A histidine directly after the second of two closely spaced cysteines is the most distinctive residue of this site. The target is a cytochrome c from Hyphomicrobiales, and this motif is where such proteins typically attach their heme.

Target sequence: MKRTLFVAGLVAFGVTAAIAQSNKVEQRQALMKEMGAQSRTLGGMLRGQAPFDAAQVQAGLKVFAENAQKAGPLFTEDTKGAEKTAALPALWDSKAQFDSILAKFGQDAQAAMASIKDEATMKAELPKVLQNCGTCHQTFRKS

Starting sequence of the 80-residue minibinder: QYLYSREEQKEMLKMFKDFFEENEELSEEHGMDLSQFDEFEDSDEDSDEAYKMFEELMQKAFNAFFDYIEKEMDEFFDDD

This is the structural model for those sequences.
């Protein structure tokens, strides 16, 4: 019996690495989908399509703050060439700028949780939070 | 009495003015005239007519801004 643990170990190790790369791309896509759903809910309130709901505003801002912190570490170099990614290679060329925009977005969302109390403060403050989405996407996302 | 002070009105419109200056294609697509934002910012008039102008500018800005945000967010879902 000449079949060795080395062959089985190498195959298992290689499959584990491929699964880890795919998980990072899927995880950040899931984080973005959560934020998109919250953005549409909040946009509906801002446009008068749904009544103001302070609990929904707080919930959406919490998702923005949490997911902004979770997303940055998932953009590792080994995911730069992933076929399913919507991220442009420029993201990794300017990772510090990308991380800074994410940090500002999370900080702005957290500050808005403290400042938004009613429909008036939501209309004044929420667009500032959402502007960060456009800043990031214009630079680092495929059209 | 107005929902927002004159100072608050100027701050809210300034945020959108700065955004649309950085996104000129969006401003052109929605027919936004940024000189109206400048005219409001340069005026110290605090009247019913000035507040009506504020509300009209803000409505245009909300419409254009949230059309932009929806497009950005919908593109995430369409990529799947």
């Amino acid at each position: 019996m000449k079949r060795t643990l080395f062959v089985a170990g190498l195959v298992a190790f290689g499959v584990t690495a491929a699964i880890a790369q795919s998980n990072k791309v899927e995880q950040r896509q899931a984080l973005m989908k959560e934020m998109g759903a919250q953005s549409r809910t909040l946009g509906g309130m801002l446009r008068g399509q749904a009544p103001f709901d302070a609990a929904q505003v707080q919930a959406g801002l919490k998702v923005f703050a949490e997911n902004a912190q979770k997303a940055g570490p998932l953009f590792t170099e080994d995911t730069k060439g992933a076929e399913k990614t919507a991220a442009l290679p420029a993201l990794w060329d300017s990772k510090a700028q990308f991380d800074s925009i994410l940090a500002k977005f999370g900080q702005d969302a957290q500050a808005a949780m403290a400042s938004i109390k009613d429909e008036a403060t939501m209309k004044a403050e929420l667009p500032k939070v959402l502007q960060n989405c456009g800043t990031c996407h214009q630079t680092f996302r495929k059209s | 009495q107005y929902l927002y002070s004159r100072e608050e009105q100027k701050e809210m419109l300034k945020m959108f003015k700065d955004f649309f200056e950085e996104n000129e294609e969006l401003s052109e697509e929605h027919g936004m005239d940024l000189s109206q934002f400048d005219e409001f910012e340069d005026s110290d008039e605090d009247s019913d007519e000035a507040y009506k102008m504020f509300e009209e500018l803000m409505q245009k800005a909300f419409n254009a801004f949230f059309d932009y945000i929806e497009k950005e967010m919908d593109e995430f879902f369409d990529d799947d």

Every structure here is computed, and every effect on binding is a prediction rather than a measurement. Each variant is built from the best design so far, called the reference, and compared with it.

Q: Phe62, in the binder's fourth helix, rests against target Leu46 and Lys123. Is Phe62Gln expected to increase affinity for the target?

A: No, a decrease is expected, and the starting design remains the reference. The variant cannot be placed on the target with confidence. A polar amide is probably a poor substitute for a ring that covers a leucine and the hydrocarbon stem of a lysine.

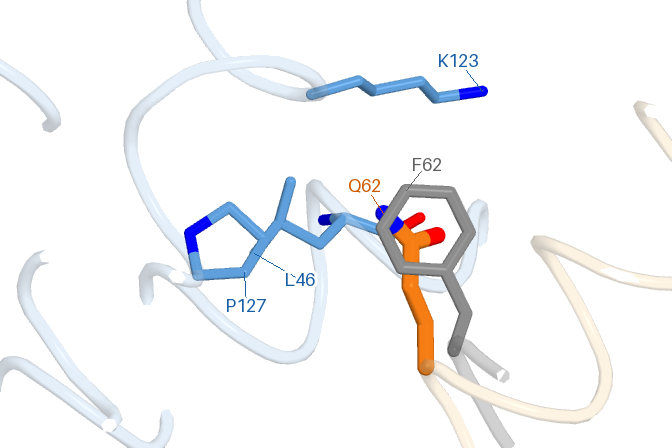
Phe62Gln beside target Leu46, Lys123 and Pro127, with the old side chain gray, the new one orange and target residues blue. These views use one predicted model apiece and draw its polar contacts as dashes; some don't hold up in repeat predictions, and the text doesn't count them.

Q: In the binder's tail, Phe77 lies on target Lys33, Gly36 and Arg40, while Asp80 grazes target Gln29. What do Phe77Trp and Asp80Gln together do to the strength of the complex?

A: They are predicted to strengthen it, and both enter the reference. Trp77 settles on target Met32, and the backbone of Gln80 hydrogen-bonds to Gln29, although binder Glu75 loses its backbone bond to target Arg141. A broad indole suits a flexible, nonpolar methionine, but either replacement could be responsible.

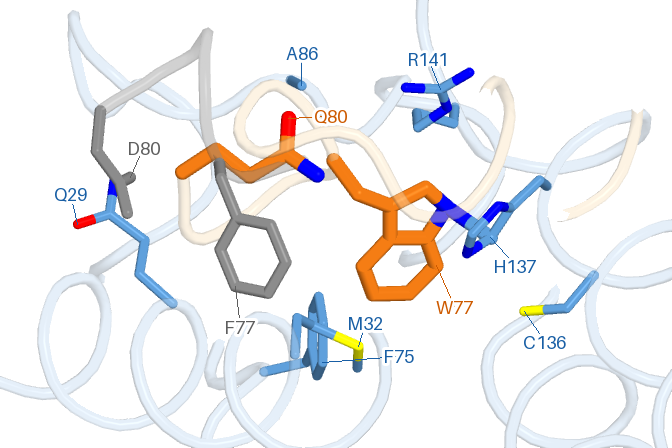
Phe77Trp and Asp80Gln near target Gln29, Met32, His137 and Arg141, with the old binder laid onto the new pose.

Q: Met15, in the binder's first helix, contacts target Pro127 and Gln131. Would Met15Phe hurt the binder's grip?

A: No, the predicted grip improves, and Phe15 is carried forward. The ring keeps both partners and also reaches target Lys128. Its flat face probably covers the proline and the neighboring side-chain stems more fully than methionine does.

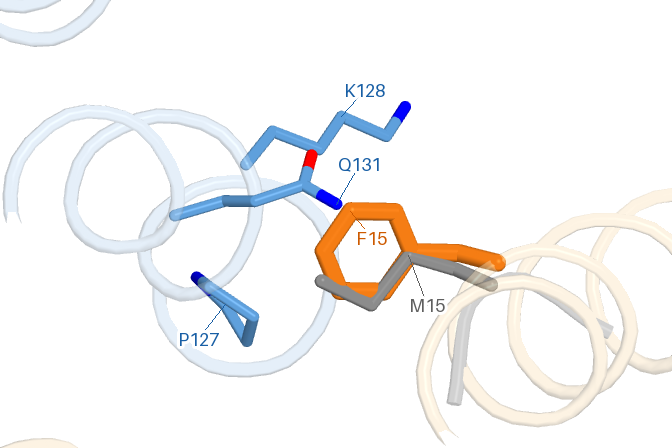
Met15Phe with target Pro127, Lys128 and Gln131.

Q: Asp79, in the binder's tail, only brushes target Ser143. Could you tell me whether Asp79Lys makes this a weaker binder?

A: Yes, it is modelled as weaker and is dropped. Lys79 makes only glancing contact with target Gln29, Lys142 and Ser143. Turning a negative charge positive beside Arg141 and Lys142 may bring repulsion with little to offset it.

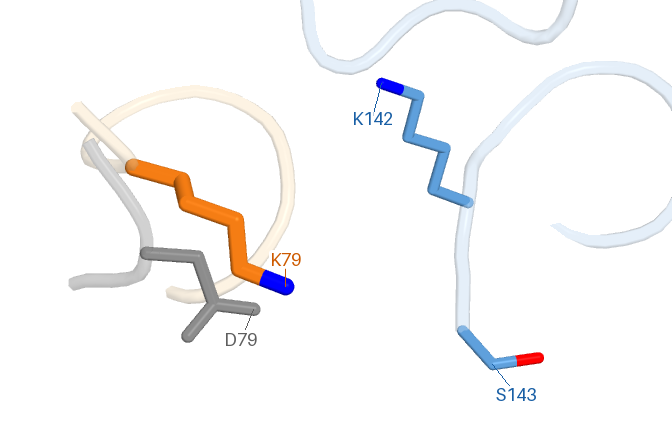
Asp79Lys with target Lys142 and Ser143.

Q: Binder loop residue Asn23 hydrogen-bonds to target Gln138, and Glu75, in the fourth helix, sits at the edge of target Arg141. What would you expect from Asn23Tyr with Glu75Asp?

A: Expect roughly unchanged binding, so the reference stays. Tyr23 leans against Gln138, Asp75 remains marginal to Arg141, and binder Phe65 loses contact with target Gln131. Packing may compensate for the lost hydrogen bond, while aspartate preserves the charge.

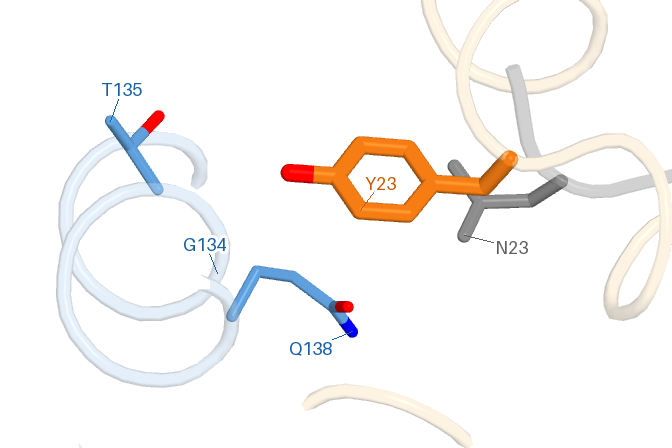
Asn23Tyr with target Gly134, Thr135 and Gln138.

Q: Binder Leu3, in the opening loop, skims target Ala120, and Phe65, in the fourth helix, covers target Pro127, Leu130 and Gln131. Are Leu3Phe and Phe65Gly expected to raise affinity?

A: No, a large decrease is expected, and neither is kept. No reliable binding arrangement emerges. Glycine removes a central ring and tends to destabilize helices, making it the likelier cause, though the two replacements are not tested separately.

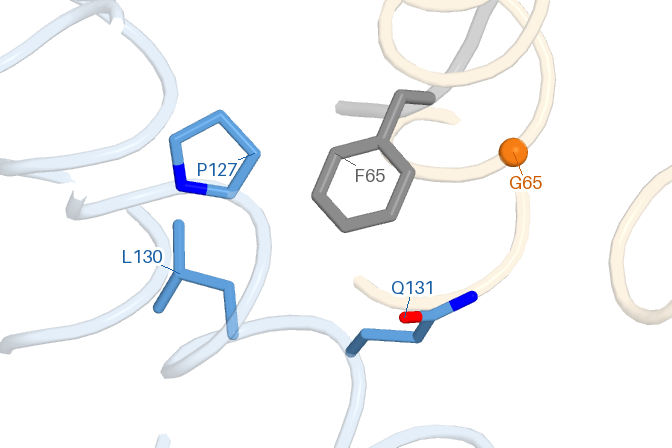
Phe65Gly with target Pro127, Leu130 and Gln131.

Q: In the binder's first helix, Met12 touches target Ala124 and Phe16 touches target Pro127. What do Met12Trp and Phe16Met do to the strength of the complex?

A: They weaken it sharply in the prediction and are discarded. The binder's position becomes uncertain. Tryptophan may be too bulky against the alanine, methionine may cover the proline less well than a ring, or both may matter.

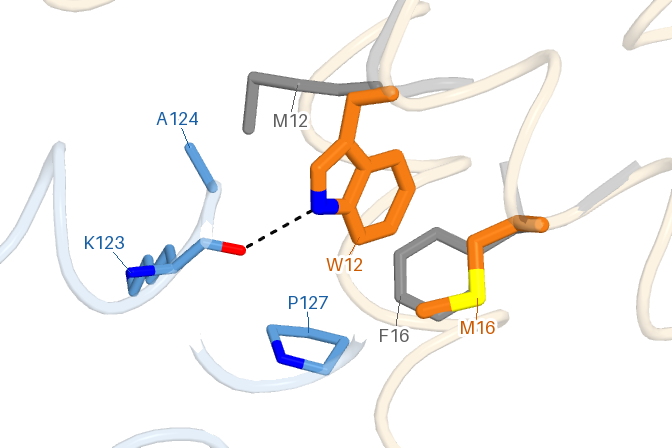
Met12Trp and Phe16Met with target Lys123, Ala124 and Pro127.

Q: Glu11, also in the binder's first helix, just reaches target Lys128. Would Glu11Ala hurt the grip?

A: No, predicted binding holds steady, and the reference is unchanged. Ala11 has no lasting contact with the target. Opposite charges that hardly meet probably contribute little, especially when exposed to water.

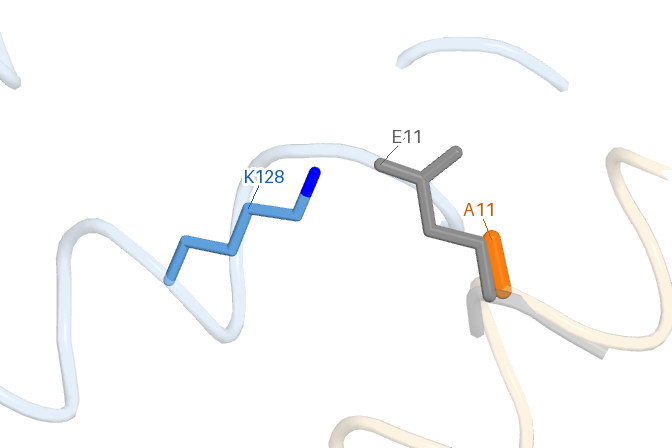
Glu11Ala with target Lys128.

Q: Asn63, in the binder's fourth helix, lightly touches target Arg47. I wonder, does Asn63Asp make a weaker binder?

A: Not weaker, just about equivalent by prediction, and it is not adopted. Asp63 forms a backbone hydrogen bond with Arg47, and binder Trp77 gains contacts with target His137 and Arg141. Meanwhile binder Phe62, Phe65 and Phe76 lose target Leu46, Gln131 and Met32, respectively. The gains and losses may simply cancel.

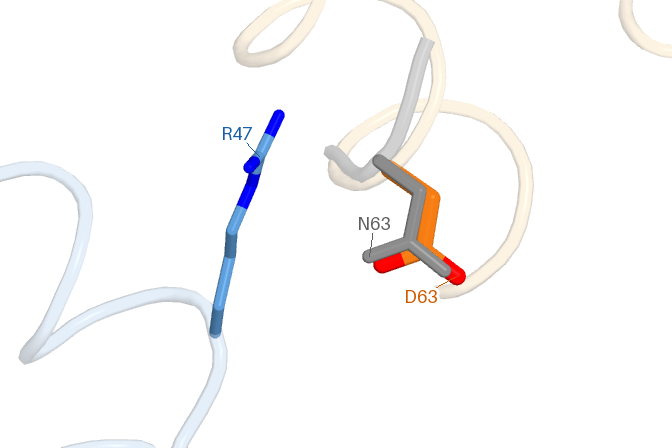
Asn63Asp with target Arg47.

Q: Asp67, in the binder's fourth helix, forms a salt bridge with target Arg47, and terminal Gln80 touches and hydrogen-bonds to target Gln29. What would you expect from Asp67Pro with Gln80Tyr?

A: Expect weaker binding, so both are left behind. Pro67 hardly reaches Arg47, and binder Glu72 loses a salt bridge to target Arg141. Tyr80 finds many partners, lying against target Phe75, Ala87, His137, Phe140 and Arg141 and hydrogen-bonding to Arg28, Thr85 and Cys136. A helix-distorting proline and lost salt bridges could outweigh all this, but neither replacement is isolated.

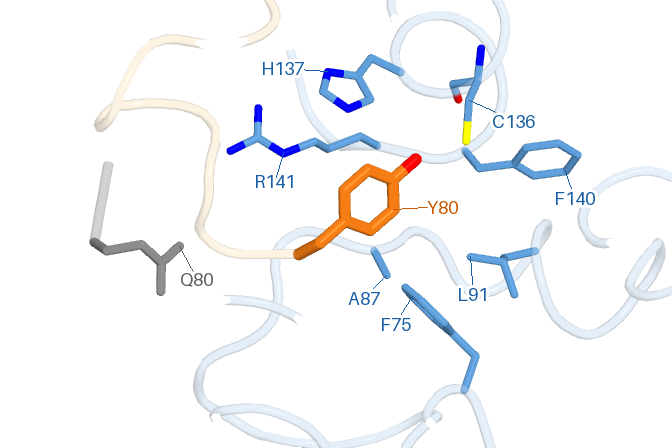
Gln80Tyr among target Phe75, Ala87, Cys136, His137, Phe140 and Arg141, with the old binder laid onto the new pose.

Q: Binder Phe15 spans target Pro127, Lys128 and Gln131, while binder Glu75 grazes target Arg141. Are Phe15Ile and Glu75Lys expected to increase affinity?

A: No, a decrease is expected, and the reference stands. Ile15 retains only Lys128, Lys75 presses its positive charge close to Arg141, and binder Ile69 loses target Leu130. Reduced coverage and charge repulsion are both plausible causes.

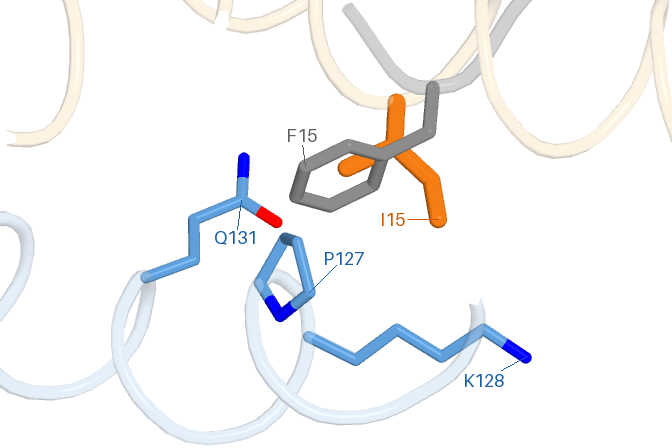
Phe15Ile with target Pro127, Lys128 and Gln131.

Q: Glu72, in the binder's fourth helix, makes backbone hydrogen bonds to target His137 and Arg141, plus a salt bridge to that arginine. What does Glu72Gln do to the strength of the complex?

A: Nothing notable is predicted, so the reference keeps its glutamate. Gln72 preserves the backbone bonds and touches target Gly134. The salt bridge is gone, which suggests that this charge is dispensable.

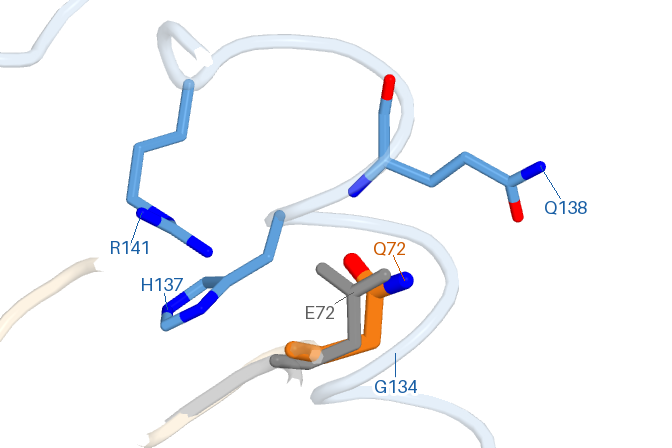
Glu72Gln with target Gly134, His137, Gln138 and Arg141.

Q: Phe76, at the end of the binder's fourth helix, rests on target Met32 and Arg141. Would Phe76Gln hurt the grip?

A: No, binding should hold steady in the model, and the variant is set aside. Gln76 makes no persistent contact, but binder Trp77 picks up Arg141 while leaving target Lys33. The neighboring indole may partly cover for the missing ring.

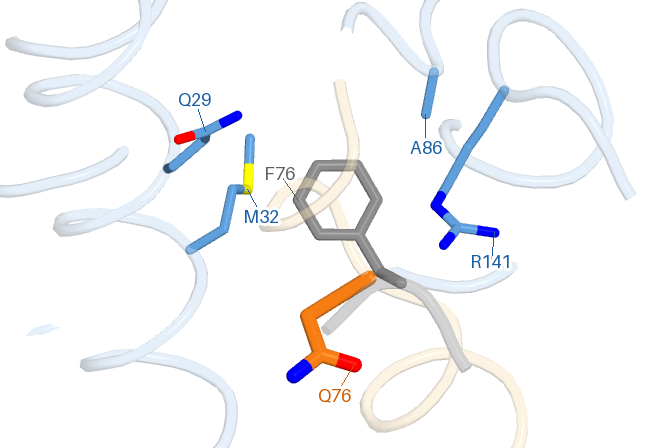
Phe76Gln with target Gln29, Met32, Ala86 and Arg141.

Q: Ile69, in the binder's fourth helix, sits against target Leu130. Might Ile69Ala make this a weaker binder?

A: Yes, weaker binding is predicted, so isoleucine stays. Ala69 no longer holds any steady contact with the target. Its methyl group is probably too short to reach Leu130, leaving a gap in the nonpolar interface.

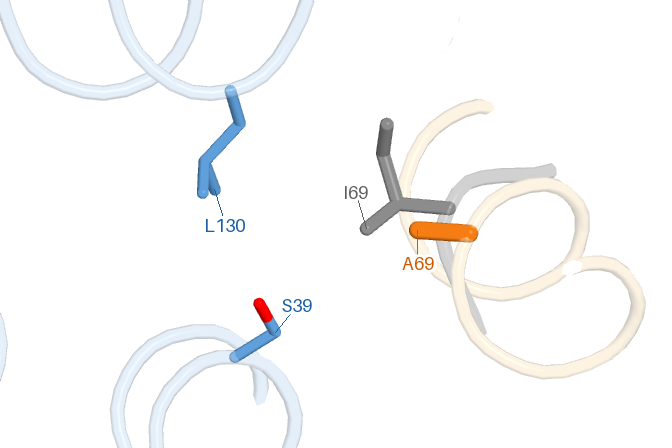
Ile69Ala with target Ser39 and Leu130.

Q: Binder Met12 lies on target Ala124, and binder Glu72 bonds to target His137 and Arg141. What would you expect from Met12Lys with Glu72Ala?

A: Expect much weaker binding, and the pair is rejected. The model finds no convincing placement for the binder. Lysine brings a charge to a nonpolar contact near target Lys123 and Lys128, while alanine removes a salt bridge. This variant alone cannot separate the two effects.

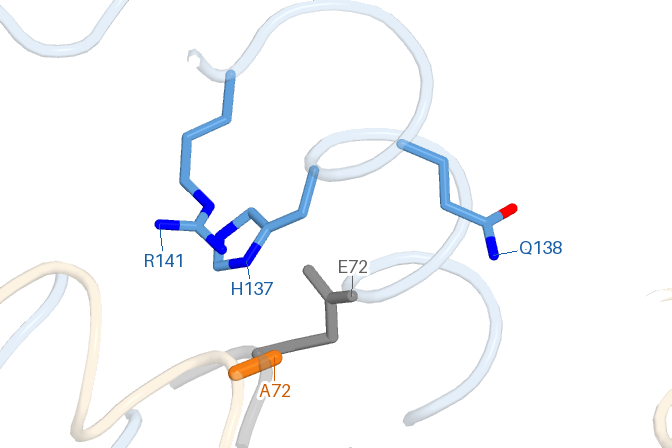
Glu72Ala with target His137, Gln138 and Arg141.

Q: With binder Met12 intact, Glu72 again starts with its backbone bonds to target His137 and Arg141 and its salt bridge to the latter. Is Glu72Ala alone expected to increase affinity?

A: Yes, an increase is expected, and Ala72 joins the reference. It nestles against His137, to which binder Glu75 now hydrogen-bonds. Binder Phe76 trades target Met32 and Arg141 for Phe98 and Cys136, and binder Trp77 leaves target Lys33.

Since glutamine at position 72 makes no real difference, the benefit probably comes from alanine's small size or helix preference rather than from removing the charge. The result also points to Met12Lys as the source of the previous loss.

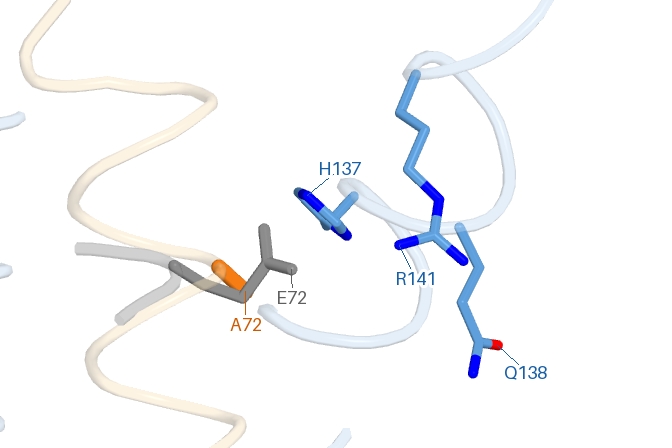
Glu72Ala with target His137, Gln138 and Arg141.

Q: Phe19, in the binder's first helix, makes only faint contact with target Gln131. What does Phe19Leu do to the strength of the complex?

A: It is predicted to weaken it greatly and is not kept. Leu19 touches Gln131 just as faintly, and binder Phe76 regains target Arg141. These contacts do not explain the loss. The ring may support the binder's own fold, but that is conjecture.

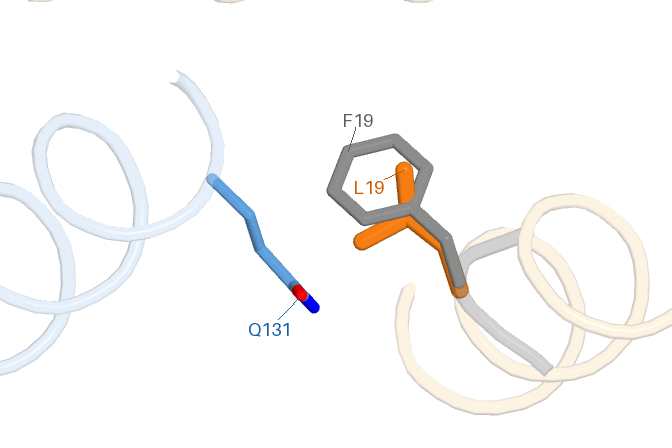
Phe19Leu with target Gln131.

Q: Phe66, in the binder's fourth helix, lies across target Gly43, Leu46, Arg47 and Leu130. Would Phe66Met hurt the grip?

A: No, it is predicted to improve it, and Met66 enters the reference. It keeps Gly43, Leu46 and Leu130 and gives up Arg47. A slim, flexible chain may fit between the leucines more comfortably than a rigid ring.

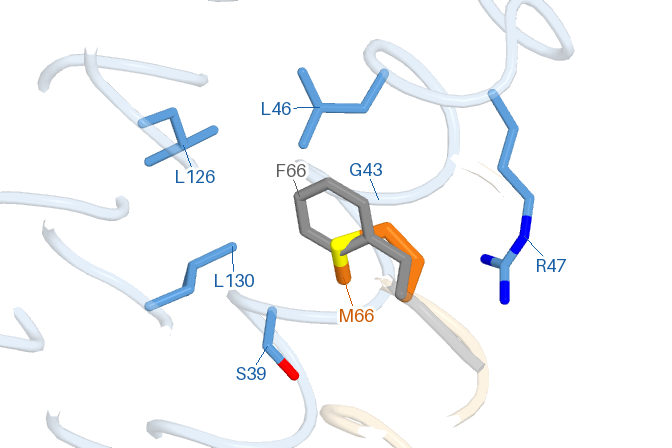
Phe66Met with target Ser39, Gly43, Leu46, Arg47, Leu126 and Leu130.

That variant is the best design overall, carrying Met15Phe, Phe66Met, Glu72Ala, Phe77Trp and Asp80Gln. It is predicted to bind far better than the starting design, and its interface is modelled with confidence.

Final sequence: QYLYSREEQKEMLKFFKDFFEENEELSEEHGMDLSQFDEFEDSDEDSDEAYKMFEELMQKAFNAFMDYIEKAMDEFWDDQ

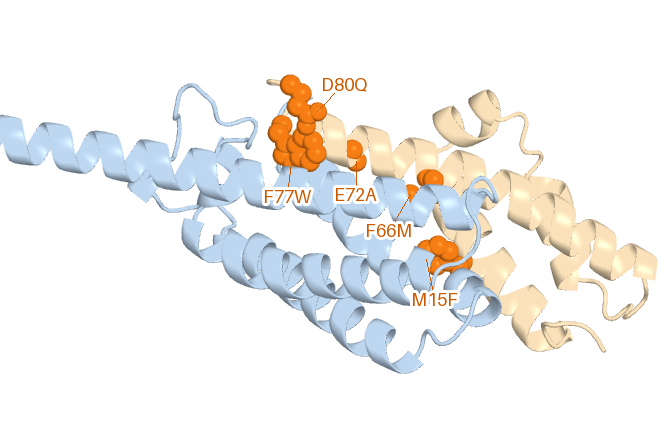
The whole final complex, with the target pale blue, the binder pale orange and the side chains that differ from the start as orange spheres.

The predictions favor a binder that covers target Leu46, Pro127 and Leu130 with closely fitted nonpolar side chains. In the binder's fourth helix, that means a ring at 62, flexible methionine at 66, isoleucine's reach at 69 and probably a ring at 65. In its first helix, they favor phenylalanine at 15 and 19, and methionine at 12 against target Ala124. Phe16 also lies on target Pro127, though it is never tested alone.

Around this core, the preferred design has a small alanine at 72 against target His137, and Trp77 on target Met32, adopted together with Gln80. Binder Asp67, Glu70 and Asp74 form salt bridges with target Arg47 and Arg40, but their individual worth is untested. Binder positions 11, 23, 63 and 76 appear more tolerant of the changes tried.

The predictions argue against polar or very small replacements in the nonpolar core, and against lysine at binder position 12 or near target Arg141 and Lys142. Glycine and proline within the fourth helix also look risky, although each is tried only alongside another replacement.